# Side-chain swaps in a nanobody against a phasin domain

A histidine, the only one in the target sequence, sits in the largely helical site examined here. The target was a phasin domain-containing protein from Paracoccaceae, and the binder was a nanobody. All structures and outcomes came from computational prediction, and no design was tested in an assay.

Target sequence: MSSFYSKEMIEETSREAAEALTRTADWMAKQTMQNMLRVNPDAAAAHGGQEQLLGKLRSSYQNSLTLAG

Starting nanobody: QVQLVESGGGLVQPGRSLRLSCAASGYTISTNVVAWYRQAPGKQRELVASIFNSGSTLYADSVKGRFTISRDNGKNTVYLQMNSLKPEDTAVYYCNVPIHGYWGQGTQVTVSS

In silico complex, binder last:
Amino acid sequence: MSSFYSKEMIEETSREAAEALTRTADWMAKQTMQNMLRVNPDAAAAHGGQEQLLGKLRSSYQNSLTLAG
Amino acid sequence: QVQLVESGGGLVQPGRSLRLSCAASGYTISTNVVAWYRQAPGKQRELVASIFNSGSTLYADSVKGRFTISRDNGKNTVYLQMNSLKPEDTAVYYCNVPIHGYWGQGTQVTVSS
């Protein structure tokens, strides 16, 4: 096996990838909620409030991004 | 080019059921939240139901227990099963992919004696 990648490099790259996935899920969740609220400011109330809707969106996007690889 | 096409609307009596479909082309429907909105004359569009890419769902209180959102990934289609329909459910129903702002043209549902 090539020695181009140290264990430390692999671990740092994995951490950066996980952080990027988390940031992506958060951005998608916020964009989705903002667009729903732009259509109707009461949309979050229909779904249990902004905090609950945002939380469900974050979890859903994070799961999808992780499972898709 | 992305298209969302709603179908299944109609005129029905109170207490009856309808099943709406939202068929997507040019976009894989399972990758993001899909929502059903409705708009009655003179009112703002209001959120009715959402299906998350995980498969979980949320509903507006006014339709909980009566409406069910679902998805068939093989057909690239989202459904809204509407049971125990009431006159106040009368509206144009739209499917929407909120993150991208994709909208269908809507399908009319009229619940009247």
């Amino acid at each position: 096996m090539s020695s181009f990648y140290s264990k430390e490099m692999i671990e740092e790259t994995s951490r950066e990838a996980a952080e990027a996935l988390t940031r992506t899920a958060d951005w998608m969740a916020k964009q989705t909620m903002q667009n729903m609220l732009r259509v109707n400011p009461d949309a979050a109330a229909a779904h249990g409030g902004q905090e609950q809707l945002l939380g469900k969106l974050r979890s859903s996007y994070q799961n999808s991004l992780t499972l898709a690889g | 080019q992305v298209q969302l096409v709603e179908s299944g609307g109609g005129l029905v009596q109170p207490g009856r059921s309808l099943r709406l479909s939202c068929a997507a082309s040019g976009y894989t429907i399972s990758t993001n939240v899909v929502a059903w909105y409705r708009q009655a004359p003179g009112k703002q569009r209001e959120l009715v139901a959402s299906i998350f890419n995980s498969g979980s769902t949320l509903y507006a209180d006014s339709v909980k227990g009566r409406f069910t959102i679902s998805r068939d990934n093989g057909k690239n289609t989202v459904y809204l099963q509407m049971n125990s329909l009431k006159p106040e459910d009368t509206a144009v129903y739209y499917c929407n992919v909120p993150i991208h702002g994709y909208w269908g043209q809507g399908t009319q549902v009229t619940v009247s004696s």

Residues are numbered sequentially along each chain, not by an antibody scheme. In the starting model, the binder's CDR1 lay against target T32, L57 and Y61, its CDR2 ran from target H47 to S64, and its CDR3 met target M28, T32, N35 and M36. Binder framework residues Y37, R45 and W103 gathered around target V39. Each variant was made from the running best and compared with it.

## 1. S50F, S56K and Y59F

The CDR2 swaps S50F, S56K and Y59F gave a poorer predicted binder. Binder S50 had formed a hydrogen bond with target H47, while binder S56 only grazed target K56 and binder Y59 grazed target A46 and H47. The variant could not be placed reliably, so its contacts were unknown. Phenylalanine cannot keep the serine's hydrogen bond, and a lysine near target K56 may be repelled, but neither effect was isolated.

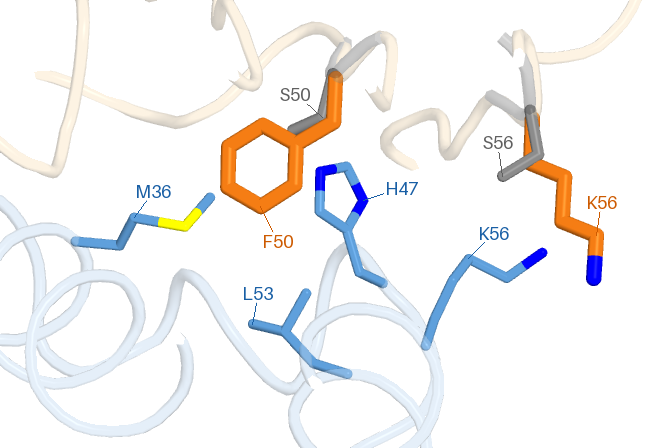
Binder swaps S50F and S56K are laid onto the earlier pose near target M36, H47, L53 and K56, with old side chains gray, new ones orange and target residues blue. Only one of the repeated predictions is pictured each time, with dashes for its possible hydrogen bonds; the text counts only contacts that most of the models share.

## 2. P98L

P98L, a single swap in CDR3, was predicted to be damaging. The proline had rested against target T32 and M36 and made a backbone hydrogen bond to target N35, whereas the leucine variant had no dependable pose. Leucine is also nonpolar, so the proline's compact ring or its restraint of the loop probably mattered.

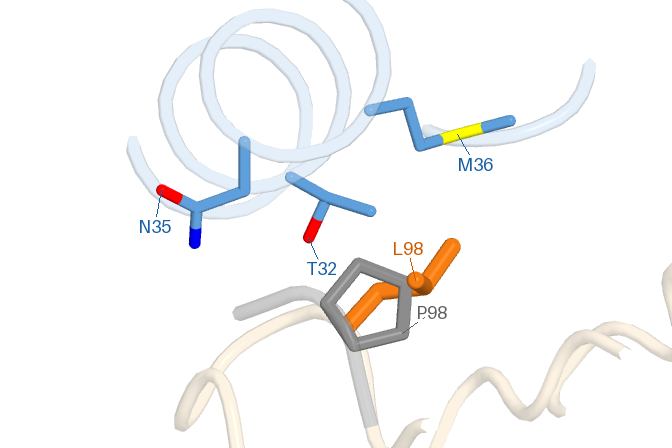
Binder swap P98L is shown with target T32, N35 and M36.

## 3. N53S and L58N

With N53S and L58N in CDR2, predicted binding was weaker. Binder N53 had hydrogen-bonded to target S60 and S64 and leaned on target S60 and Y61, while binder L58 lay against target H47 and K56. No trustworthy arrangement emerged for the variant. Serine has a shorter reach and asparagine offers less nonpolar surface than leucine, so either swap could have loosened the fit.

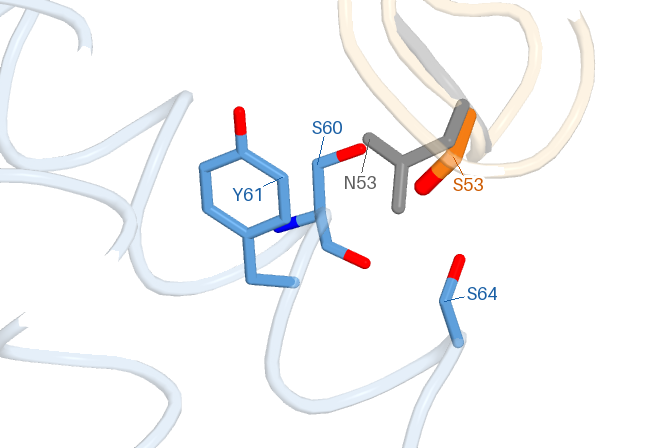
Binder swap N53S is laid onto the earlier pose beside target S60, Y61 and S64.

## 4. N32V, V33W and Y59L

N32V and V33W in CDR1, with Y59L in CDR2, were expected to hurt. Binder N32 had touched and hydrogen-bonded to target Y61, binder V33 had fitted against target T32 and L57, and binder Y59 was peripheral. Valine lacks a hydrogen-bonding side chain, and tryptophan may be too large for the space V33 filled. The variant's placement was too uncertain to check either idea.

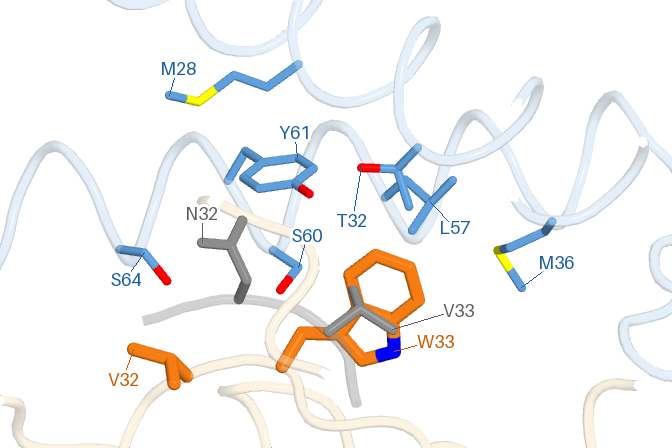
Binder swaps V33W and N32V appear with target M28, T32, M36, L57, S60, Y61 and S64.

## 5. F52T, N53L and I99Q

Combining F52T and N53L in CDR2 with I99Q in CDR3 produced a poorer predicted binder. The ring of binder F52 had covered target L53, K56, L57 and S60, and binder I99 had met target M28. The swaps shrank the first side chain, made the second polar, and removed the amide through which binder N53 bonded near target S60 and S64. The new contacts could not be established, and no single cause stood out.

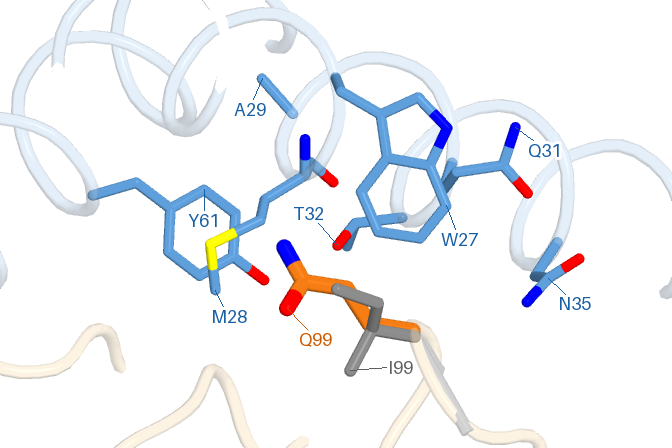
Binder swap I99Q is laid onto the earlier pose among target W27, M28, A29, Q31, T32, N35 and Y61.

## 6. S56L, L58K and I99L

S56L and L58K in CDR2, together with I99L in CDR3, were predicted to be damaging. Binder S56 had contributed little contact, and I99L only changed the branching of the side chain next to target M28. L58K put a positive charge where the leucine had met target H47 and K56. Repulsion was plausible, although the model gave no firm pose in which to see it.

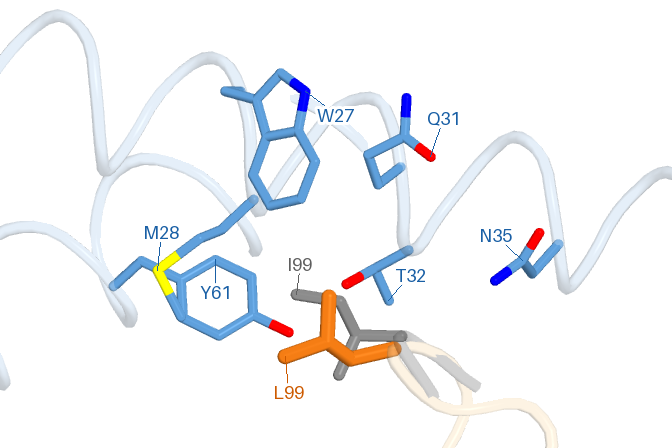
Binder swap I99L is superimposed on the earlier pose with target W27, M28, Q31, T32, N35 and Y61.

## 7. S50N and P98S

Predicted binding was weaker after S50N in CDR2 and P98S in CDR3, and the complex was not modelled with confidence. Asparagine can form hydrogen bonds, but may not reach target H47 with the serine's geometry. P98S gave up the ring that lay on target T32 and M36. This agreed with P98L in suggesting a need for proline, though S50N could also have contributed.

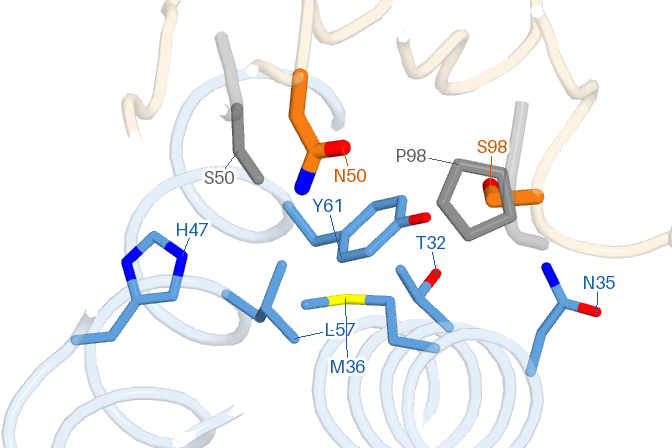
Binder swaps P98S and S50N are shown with target T32, N35, M36, H47, L57 and Y61.

## 8. L58N and I99F

The pairing of L58N in CDR2 with I99F in CDR3 was expected to hurt. It made the side chain against target H47 and K56 polar and enlarged the one beside target M28, and the resulting pose was unreliable. L58N had now appeared in two poorer predicted binders, but never alone. The starting design remained the running best.

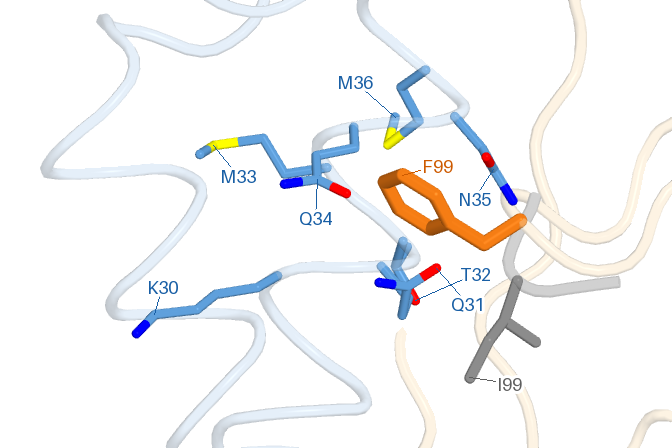
Binder swap I99F is laid onto the earlier pose near target K30, Q31, T32, M33, Q34, N35 and M36.

## 9. V33Q and N53A

V33Q in CDR1 and N53A in CDR2 yielded a poorer predicted binder. Glutamine brought a longer, polar side chain to the spot against target T32 and L57. Alanine removed most of the side chain next to target S60, Y61 and S64. Either could explain the result, as no credible pose was available to separate them.

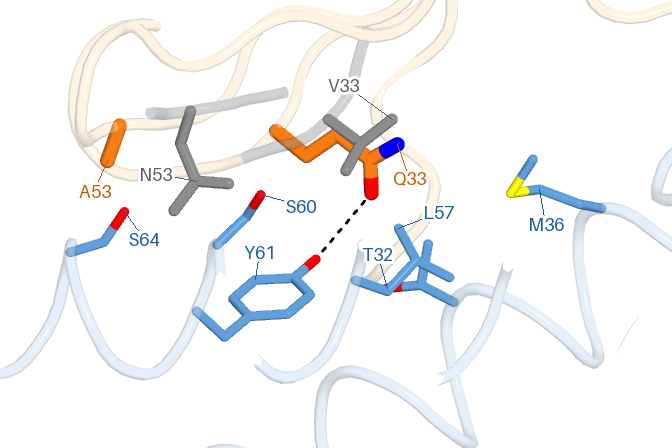
Binder swaps N53A and V33Q are drawn with target T32, M36, L57, S60, Y61 and S64.

## 10. N32D and I99F

N32D in CDR1 and I99F in CDR3 made a better predicted binder, which became the running best. Binder D32 kept the asparagine's contact and hydrogen bond with target Y61, and a carboxylate is a good acceptor for a tyrosine hydroxyl. Where the isoleucine had rested on target M28 alone, binder F99 spread across target W27, M28 and Q31, keeping the backbone hydrogen bond to target N35.

Elsewhere, binder V33 gained contact with target Y61 and binder F52 with target H47, while binder L47 lost target M36 and binder S54 lost its close contact with target S60. The wider aromatic coverage may have helped, but variant 8 showed that I99F did not improve the prediction in every combination.

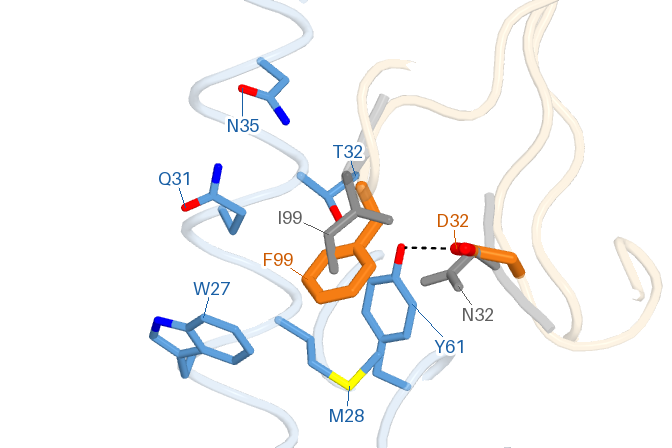
Binder swaps I99F and N32D are shown with target W27, M28, Q31, T32, N35 and Y61.

## 11. S50M and F52Y

With the CDR2 swaps S50M and F52Y, predicted binding was much weaker. In the running best, binder S50 only brushed target M36, and binder F52 lay among target H47, L53, K56, L57 and S60. Methionine may have crowded this region, or the tyrosine hydroxyl may have fitted poorly near the target's leucines. The variant had no convincing placement to distinguish the two.

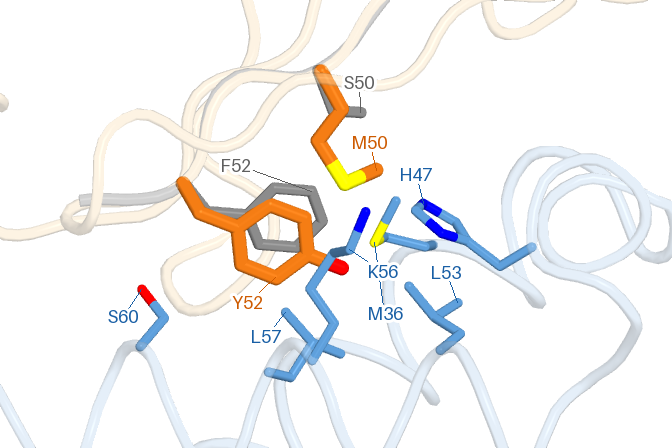
Binder swaps F52Y and S50M are laid onto the earlier pose with target M36, H47, L53, K56, L57 and S60.

## 12. F52L, L58W and P98N

F52L and L58W in CDR2, with P98N in CDR3, were predicted to be severely damaging. The swaps removed the flat ring over target L53 and L57, added bulk where binder L58 now met target A46 and H47, and replaced the proline against target T32 and M36. The pose was again uncertain. The proline swap was a reasonable suspect given P98L, but the effect could not be apportioned.

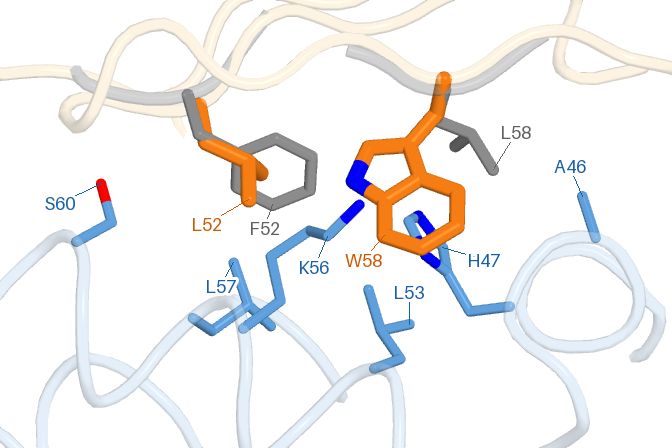
Binder swaps F52L and L58W are superimposed on the earlier pose near target A46, H47, L53, K56, L57 and S60.

## 13. F99L

On its own, F99L in CDR3 gave a far poorer predicted binder. The phenylalanine had spanned target W27, M28 and Q31, and with leucine the complex could no longer be modelled reliably. This variant isolated the position: nonpolar character was not enough here, and the broad aromatic face probably suited the surface around the target's tryptophan and methionine.

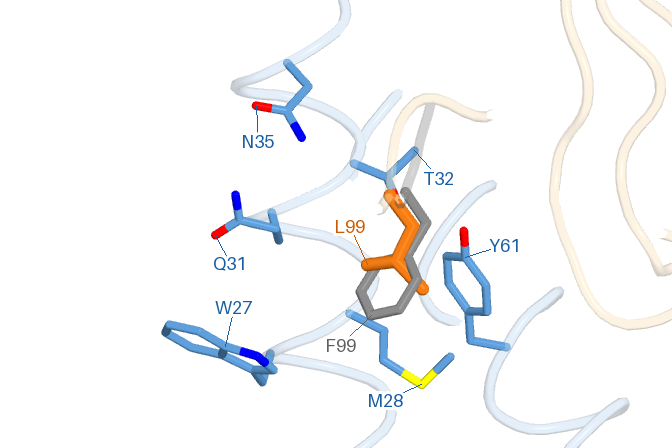
Binder swap F99L appears with target W27, M28, Q31, T32, N35 and Y61.

## 14. D32Y and F52N

D32Y in CDR1 and F52N in CDR2 were expected to hurt considerably. A bulky ring replaced the small acceptor bonded to target Y61, and a small amide replaced the ring covering target L53 and L57. Crowding at the first position and lost nonpolar contact at the second were both plausible, but no dependable pose supported either.

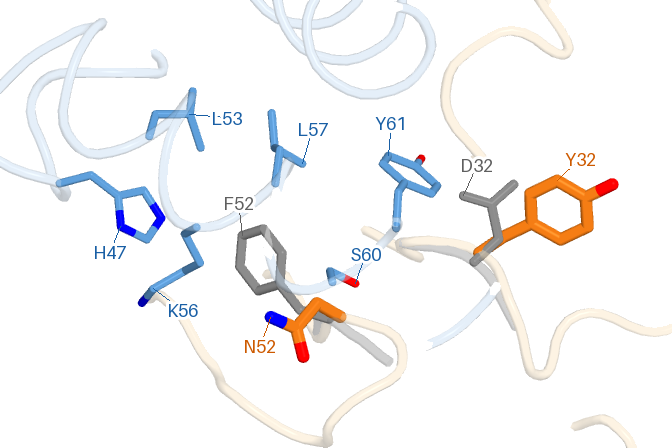
Binder swaps F52N and D32Y are laid onto the earlier pose beside target H47, L53, K56, L57, S60 and Y61.

## 15. N53F

The single CDR2 swap N53F was predicted to be advantageous and was carried into the running best. By this stage, binder N53 touched target S60 and S64, but its only hydrogen bond ran from its backbone to target S60. Phenylalanine preserved these interactions and extended to target N63 and L67. Binder L47 also regained target M36, while binder F52 lost target H47.

The ring probably helped by covering more of the helix at little cost in hydrogen bonding. Serine, leucine and alanine had appeared here only alongside other swaps, so those variants had not shown that asparagine was required.

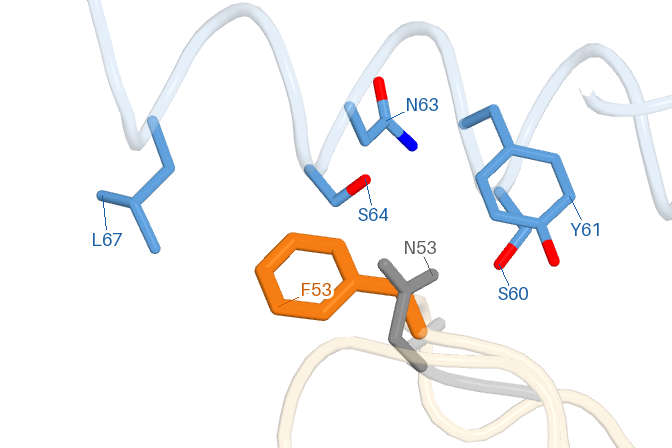
Binder swap N53F is shown with target S60, Y61, N63, S64 and L67.

## 16. S54H, S56G and Y59I

After S54H, S56G and Y59I in CDR2, predicted binding was stronger, and all three entered the running best. Binder H54 settled against target N63, which the serine had only grazed. Binder S56 had by then been hydrogen-bonded to target K56; its glycine replacement made no steady contact, but the backbone of neighbouring G55 took up a bond to that lysine. Binder I59, like the tyrosine, hardly reached target A46 and H47, and binder F53 lost its close contact with target S60.

The larger histidine and a more flexible loop may have improved the fit, although none of the swaps was tested alone.

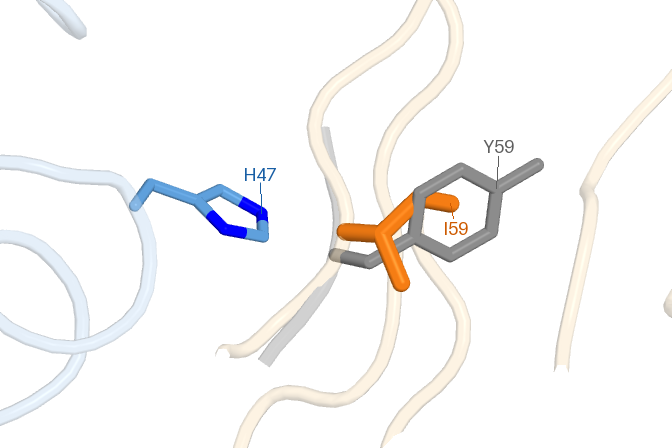
Binder swap Y59I is drawn with target H47.

## The best design

Variant 16 was the best overall, carrying N32D, N53F, S54H, S56G, Y59I and I99F. It was a far better predicted binder than the starting design, though its modelled interface was only moderately confident.

Final nanobody: QVQLVESGGGLVQPGRSLRLSCAASGYTISTDVVAWYRQAPGKQRELVASIFFHGGTLIADSVKGRFTISRDNGKNTVYLQMNSLKPEDTAVYYCNVPFHGYWGQGTQVTVSS

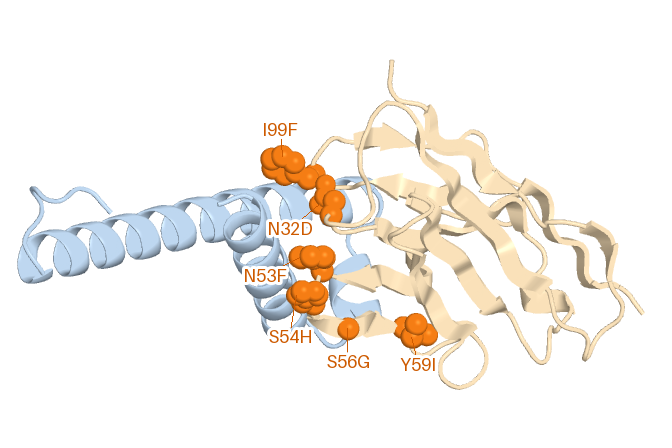
The whole final complex is shown with the target pale blue, the binder pale orange and the side chains that differ from the start as orange spheres.

## What the target wants from a binder

The predictions favored aromatic rings at both ends of the site: binder F99 over target W27, M28 and Q31, and binder F53 along target N63, S64 and L67. They also favored keeping binder P98 against target T32 and M36, with the CDR3 backbone bonded to target N35. Single swaps supported these three choices.

Evidence for the rest came from combined swaps. The favored design had a small hydrogen-bond acceptor at binder position 32 for target Y61, compact V33 against target L57 and Y61, and S50 bonded to target H47. Nonpolar F52 and L58 covered the target stretch from H47 to S60, while H54 met target N63 and the G55 backbone bonded to target K56. Binder position 59 remained peripheral. The framework contacts, from Y37, R45 and W103 to target V39 and from L47 to target M36, A43 and H47, were never varied.

The predictions argued most clearly against replacing binder P98 or reducing F99 to leucine. More tentatively, they disfavored bulk at binder positions 32, 33 and 50, any tested replacement of F52 or L58, and added positive charge near target K56.